Biochemist: The target is an ATP-binding protein from Leptospira, possibly just one domain of it. Its sequence is MRDSDESMLVKHHGGSYVMFLPTDLTSIKELRSALRNSLTENRFSAKDISQIELAADEALTNSISANVKVSSDETIICRWLIRDHKFTLWIMDYGSGLKTEKLEAMPADTKPSNLKDYISYIQKHQEKKCEILPCRGSQIPHRNIGKGLQIIQSLMDSFRIMYHCGEGKISTNPDAKNIKGSIIELGFDASKHPA

The starting binder is a nanobody, numbered sequentially along its chain: EVQLVESGGGLVQAGGSLRLSCAASGSTSSSLLSRWYRQAPGKQRELVASIFVNGRTKYVDSVKGRFTISRDNAENTLYLQMNSLKPEDTAVYYCWDFRDGEGLNFYWGQGTQVTVSS

Where does it sit?

Structural biologist: Across target strands bearing Phe20, Ile77, Arg79, Trp90 and Met92, and loops bearing Asp5 and Glu74. Every structure here, and every verdict on binding, comes from computation rather than measurement. Each design is compared with the template, the best one so far.

Biochemist: In the binder's CDR1, Leu32 touches target Val18 and Phe20. What does Leu32 to Ser do?

Structural biologist: The predicted effect is negative. Serine keeps Phe20 but loses Val18, probably being too small and polar to cover this hydrophobic patch. The template stays.

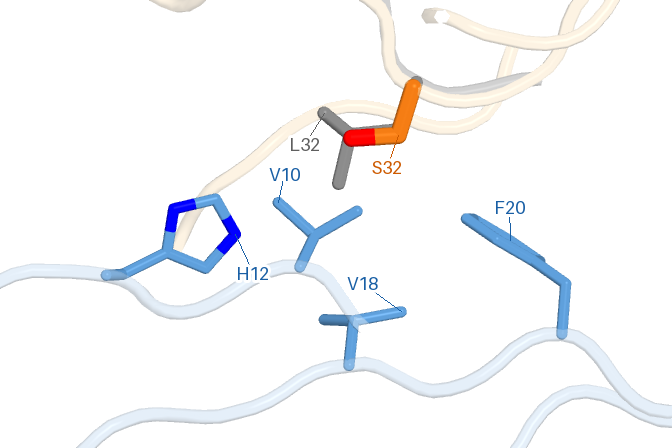
Leu32 to Ser near target Val18 and Phe20, with the old side chain gray, the new one orange and target residues blue. The close-ups each come from a single predicted structure, whose polar contacts are dashed; the text counts only contacts that most of the models share.

Biochemist: What about Phe52 to Val, Lys58 to Ala and Gly103 to Glu together? In CDR2, Phe52 rests against target Met8, Phe20 and Thr75, and Lys58 pairs with target Asp5. In CDR3, Gly103's backbone hydrogen-bonds to target Arg79.

Structural biologist: That design falls far behind in the prediction and is dropped. It has no reliable placement, so no single lost contact can be blamed.

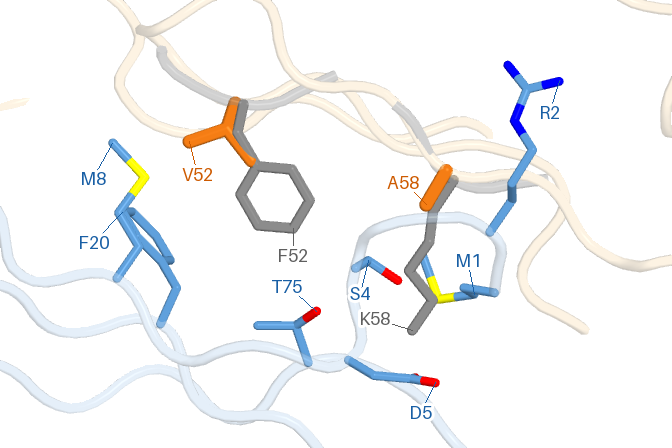
Lys58 to Ala and Phe52 to Val, with target Asp5, Met8, Phe20 and Thr75.

Biochemist: And Arg35 to Lys, Tyr59 to Phe and Phe98 to Leu? Arg35 in CDR1 engages target Glu74 and Tyr94, Tyr59 in CDR2 has no steady partner, and Phe98 in CDR3 meets target Val18, Phe20 and Ile77.

Structural biologist: This comes out ahead in the prediction and becomes the template. Lys35 keeps the salt bridge to Glu74 and hydrogen bond to Tyr94, Phe59 only grazes target Asp3, and Leu98 retains Phe20 and Ile77. The smaller side chains may settle more easily, but none can be credited alone.

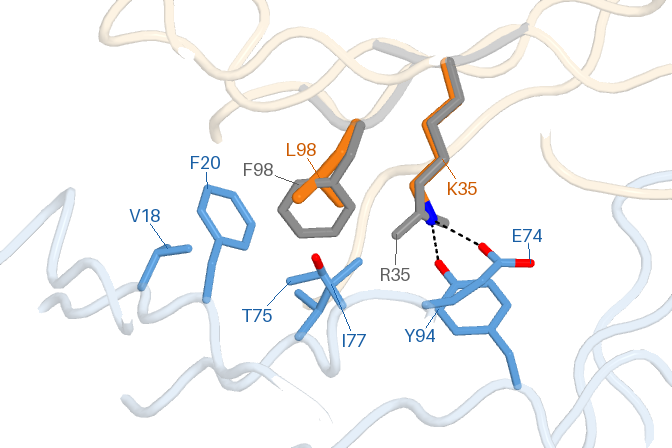
Arg35 to Lys and Phe98 to Leu, with target Phe20, Glu74, Ile77 and Tyr94.

Biochemist: What of Phe52 to Val alone, where the ring meets target Met8, Phe20 and Thr75?

Structural biologist: It is predicted to be very harmful. Valine loses Thr75, and binder Leu47 and Leu98 slip off target Glu74 and Phe20, respectively. The ring seems to help seat the whole interface, and the template keeps it.

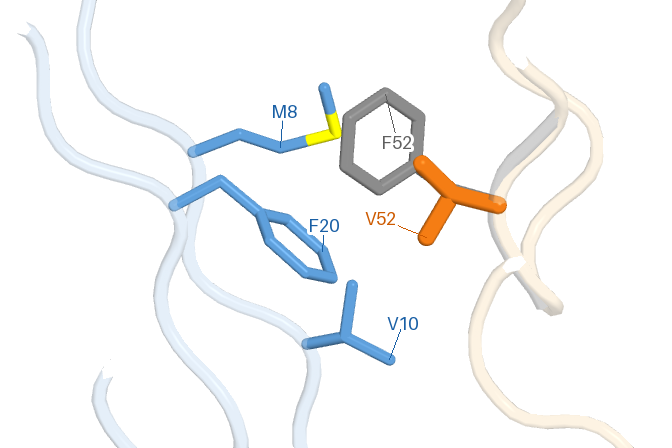
Phe52 to Val near target Met8, Val10 and Phe20, with the old binder laid onto the new pose.

Biochemist: Phe106 in CDR3 lies against target Met92, His164, Ile170 and Ile183. How does Phe106 to Ile fare?

Structural biologist: The design is expected to be a much weaker binder and is set aside. Of those partners only Met92 remains, suggesting that a short, branched side chain cannot span this pocket.

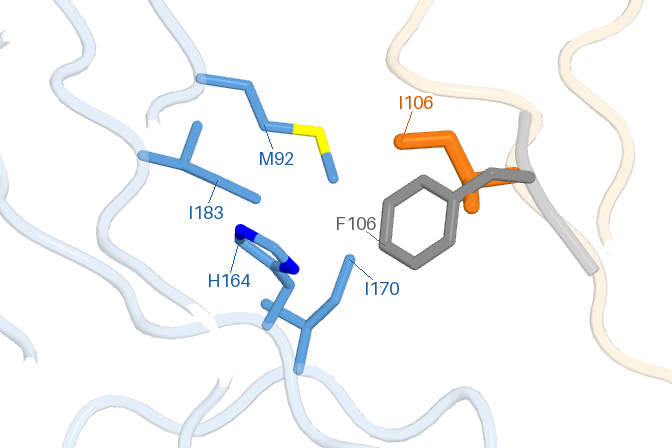
Phe106 to Ile, with target Met92, His164, Ile170 and Ile183.

Biochemist: And Lys58 to Ile? The lysine forms a salt bridge with target Asp5 and a hydrogen bond to the backbone of target Asp73.

Structural biologist: It comes out behind in the prediction, so lysine stays. Isoleucine touches target Arg2 and Ser4 but can make neither polar bond. These acidic loops appear to prefer a positive charge.

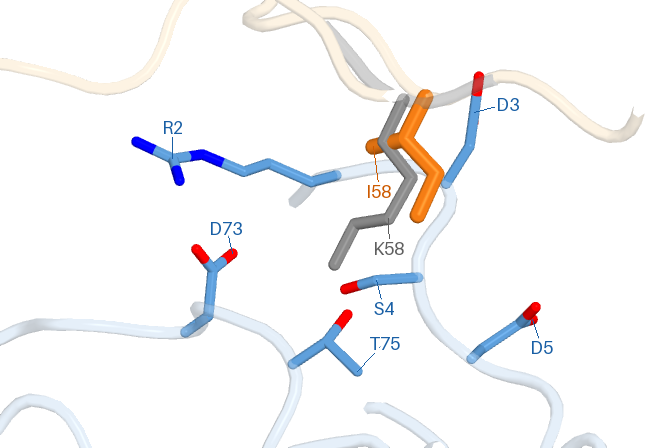
Lys58 to Ile, with target Arg2, Ser4, Asp5 and Asp73.

Biochemist: Consider Asn54 to Gln, Gly101 to Glu and Phe106 to Tyr. Asn54 in CDR2 touches target Met8, Gly101 in CDR3 bonds through its backbone to target Arg79, and Phe106 occupies the pocket by target Met92.

Structural biologist: The predicted effect is strongly negative, and all are discarded. Gln54 and Glu101 preserve the old contacts. Tyr106 hydrogen-bonds to target His164 but leaves target Ile170 and Ile183. Its hydroxyl may draw the ring away from that hydrophobic surface, though the other substitutions could also be responsible.

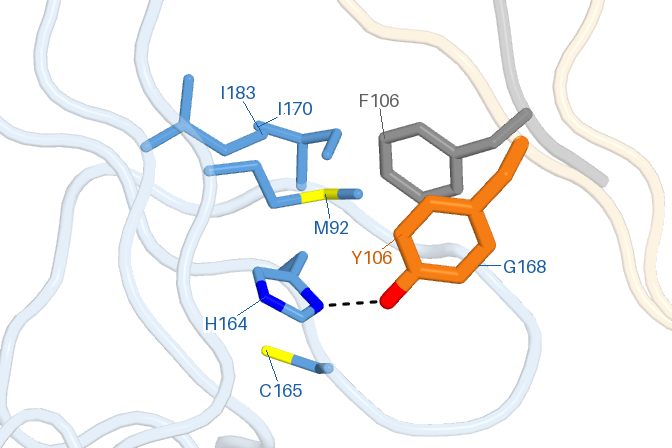
Phe106 to Tyr, with target Met92, His164, Gly168, Ile170 and Ile183.

Biochemist: Within CDR3, what about Asp100 to Glu, Gly101 to Leu and Leu104 to Tyr? Asp100 pairs with target Lys11, Gly101 bonds to target Arg79, and Leu104 nestles against target Trp90, Met92 and Ile183.

Structural biologist: Together they are predicted to be very harmful, leaving the template unchanged. Glu100 trades Lys11 for target His12, and Leu101 keeps the backbone bond. Tyr104 exchanges Met92 for target Met162 and Ile170. The bulkier loop may fit poorly, but the causes cannot be separated.

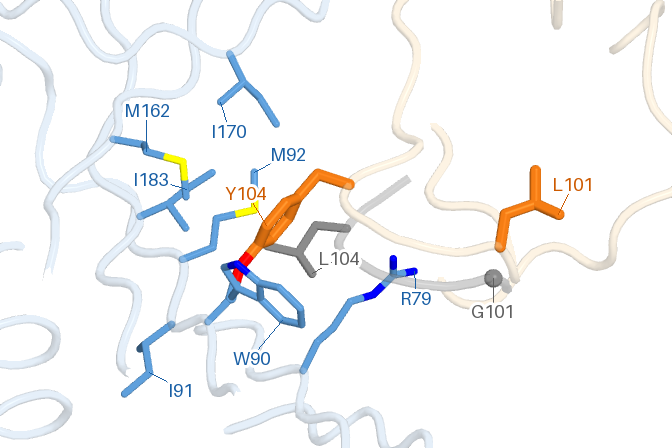
Leu104 to Tyr and Gly101 to Leu, with target Arg79, Trp90, Met92 and Met162.

Biochemist: Gly103 offers just its backbone bond to target Arg79. What happens with Gly103 to Tyr?

Structural biologist: A weaker binder is expected, so glycine remains. Tyrosine keeps the bond and reaches target Trp90, while binder Glu102 loses target Leu81. The loop may need glycine's flexibility more than the added contact.

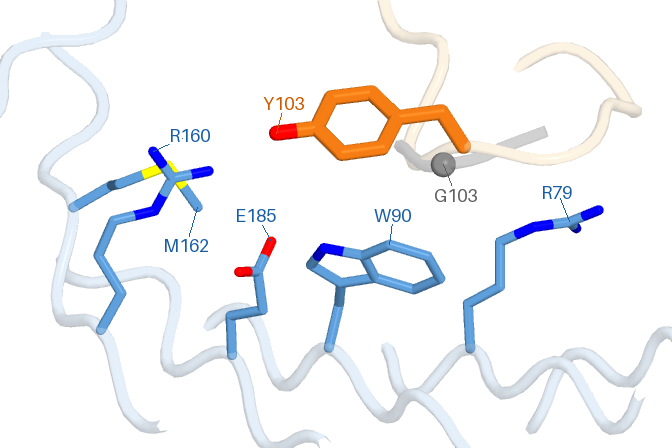
Gly103 to Tyr, with target Arg79, Trp90 and Met162.

Biochemist: And Gly55 to Arg, Glu102 to Thr and Phe106 to Ile? Gly55 in CDR2 has no steady partner, Glu102 touches target Leu81 and pairs with target Arg83, and Phe106 fills its pocket.

Structural biologist: This design lands far behind in the prediction and is not kept. Arg55 finds no lasting contact, Thr102 loses the salt bridge, and Ile106 again holds only target Met92. Ile106 was costly alone, so it may explain much of this.

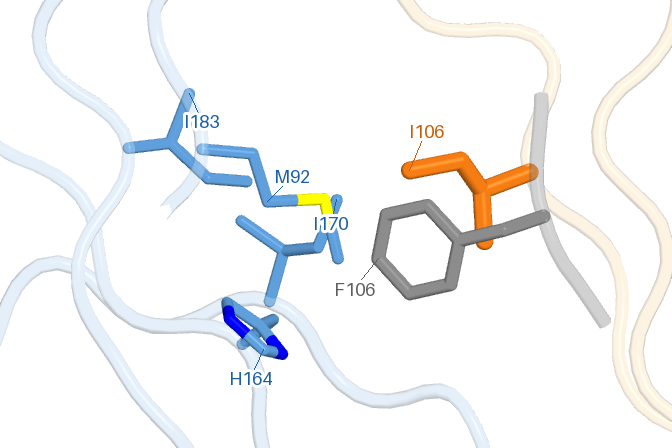
Phe106 to Ile, with target Met92, His164, Ile170 and Ile183.

Biochemist: In the template, Leu32 touches only target Val18. What does Leu32 to Trp do?

Structural biologist: It is predicted to be helpful, and this design becomes the template. Tryptophan keeps Val18 and extends to target Arg79. Its broad ring probably covers more surface and may interact favorably with the arginine's charge. Serine's result fits a preference for bulk here.

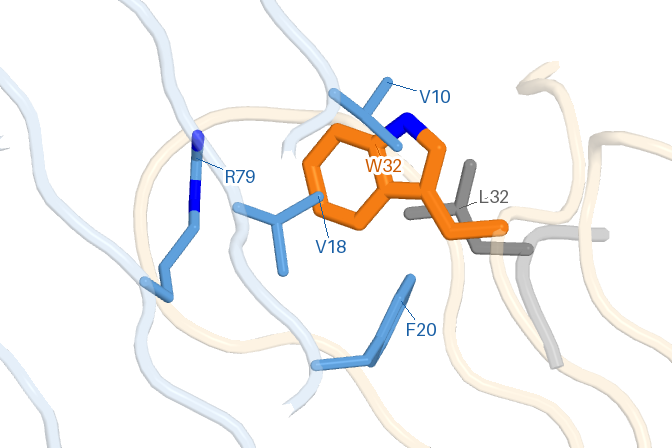
Leu32 to Trp, with target Val18, Phe20 and Arg79.

Biochemist: Leu104 now contacts target Arg79, Trp90, Met92 and Ile183. How about Leu104 to Met?

Structural biologist: The predicted effect is negative, and leucine stays. Methionine gains target Ile77 and Cys78 but loses Arg79, while binder Phe106 loses Ile183. Leucine's compact shape may share the space better.

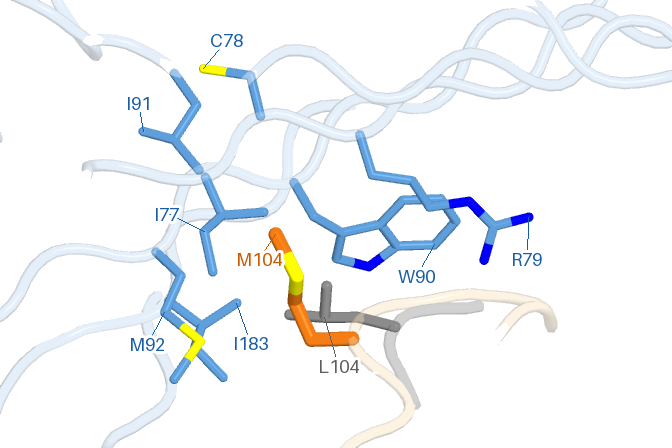
Leu104 to Met, with target Ile77, Cys78, Trp90, Met92 and Ile183.

Biochemist: And Leu104 to Trp, starting from those same contacts?

Structural biologist: That comes out behind in the prediction and is dropped. Tryptophan adds target Ile77 and Ile170, but binder Trp32, Trp96 and Glu102 lose target Arg79, Ile77 and Arg83, respectively. The large ring seems to gain ground at its neighbors' expense.

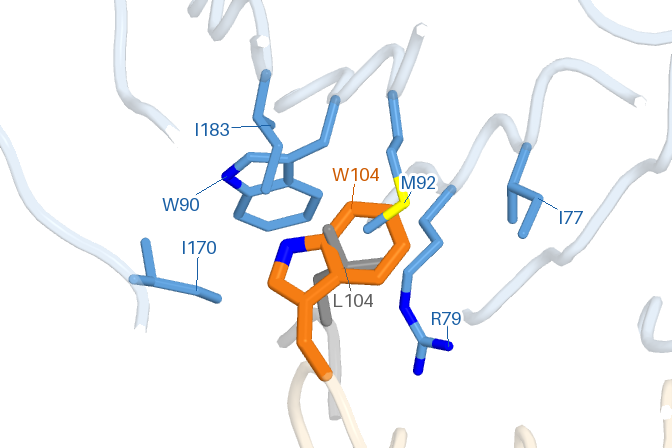
Leu104 to Trp, with target Ile77, Arg79, Trp90, Met92 and Ile170.

Biochemist: Take Asn54 to Gln, Phe59 to Asp and Leu98 to Glu. Asn54 touches target Met8, Phe59 has no steady partner, and Leu98 covers target Phe20 and Ile77.

Structural biologist: A much weaker binder is expected, so the template holds. No dependable bound arrangement emerges. Burying glutamate against hydrophobic residues is a plausible cause, though it is not tested alone.

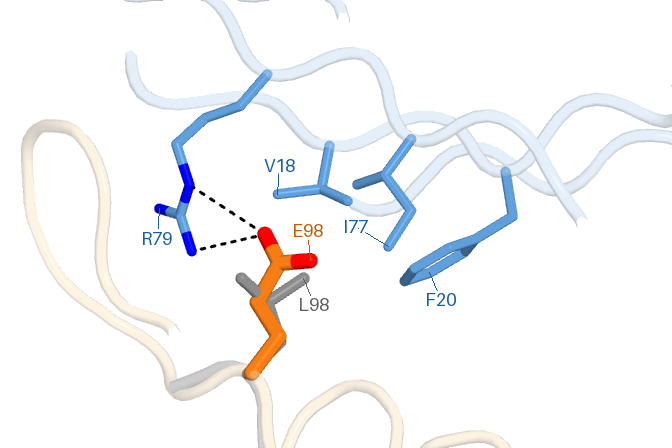
Leu98 to Glu, with target Val18, Phe20, Ile77 and Arg79.

Biochemist: What about Gly101 to Leu by itself, where the backbone bonds to target Arg79?

Structural biologist: It is predicted to be very harmful, and glycine stays. The binder's position becomes uncertain. Leu101 kept that bond in an earlier combination, so contacts do not explain this. Perhaps the loop needs glycine's small size or backbone freedom.

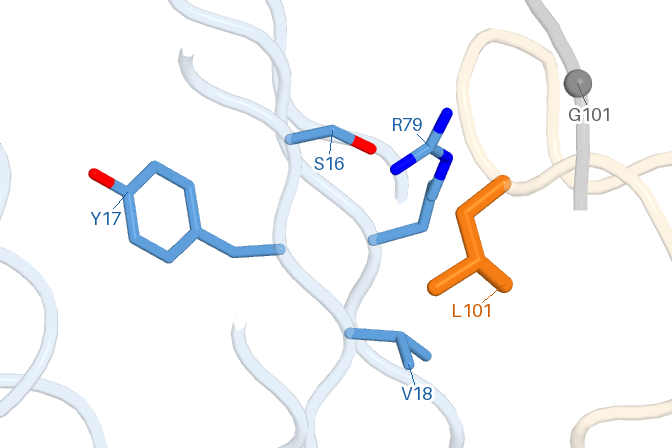
Gly101 to Leu near target Val18 and Arg79, with the variant laid onto the earlier design's pose.

Biochemist: And Phe52 to Asn, replacing the ring against target Met8, Phe20 and Thr75?

Structural biologist: The predicted effect is strongly negative, with no trustworthy docking, so it is discarded. Taken with valine's result, this suggests the patch needs a large hydrophobic side chain.

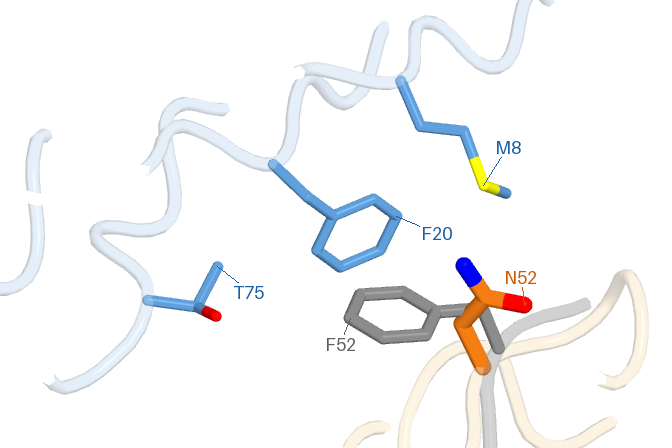
Phe52 to Asn, with target Met8, Phe20 and Thr75.

Biochemist: Which design is best overall?

Structural biologist: The one carrying Leu32 to Trp, Arg35 to Lys, Tyr59 to Phe and Phe98 to Leu. It is expected to be a stronger binder than the start, and its interface is modelled with confidence: EVQLVESGGGLVQAGGSLRLSCAASGSTSSSWLSKWYRQAPGKQRELVASIFVNGRTKFVDSVKGRFTISRDNAENTLYLQMNSLKPEDTAVYYCWDLRDGEGLNFYWGQGTQVTVSS

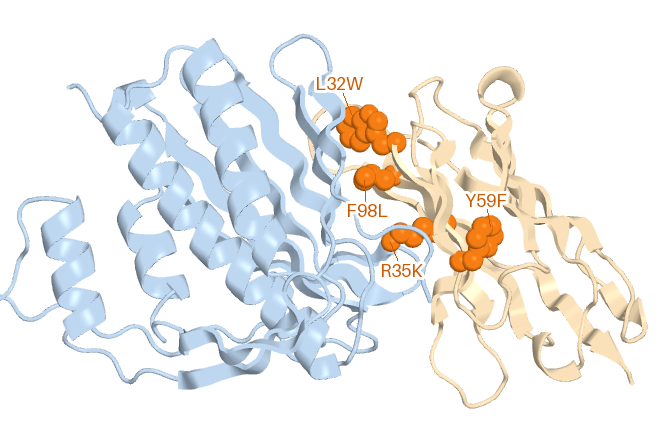
The whole final complex, with the target pale blue, the binder pale orange and side chains that differ from the start as orange spheres.

Biochemist: So what does this target want from a binder?

Structural biologist: The predictions favor aromatic anchors: Phe52 against target Met8 and Phe20, Phe106 in the pocket by target Met92 and Ile170, and Trp32 between target Val18 and Arg79. Binder position 104 does best with leucine, and Leu98 suits target Phe20 and Ile77, though it is only tested in combination.

The favored design also matches charges, with binder Lys35, Lys58 and Glu102 facing target Glu74, Asp5 and Arg83, respectively. Only Lys58 among these is tested alone. Binder Gly101 and Gly103, whose backbones bond to target Arg79, are best left as glycine.

The predictions argue against shrinking the anchors, removing Lys58's charge or crowding CDR3, even when a larger side chain reaches more of the target.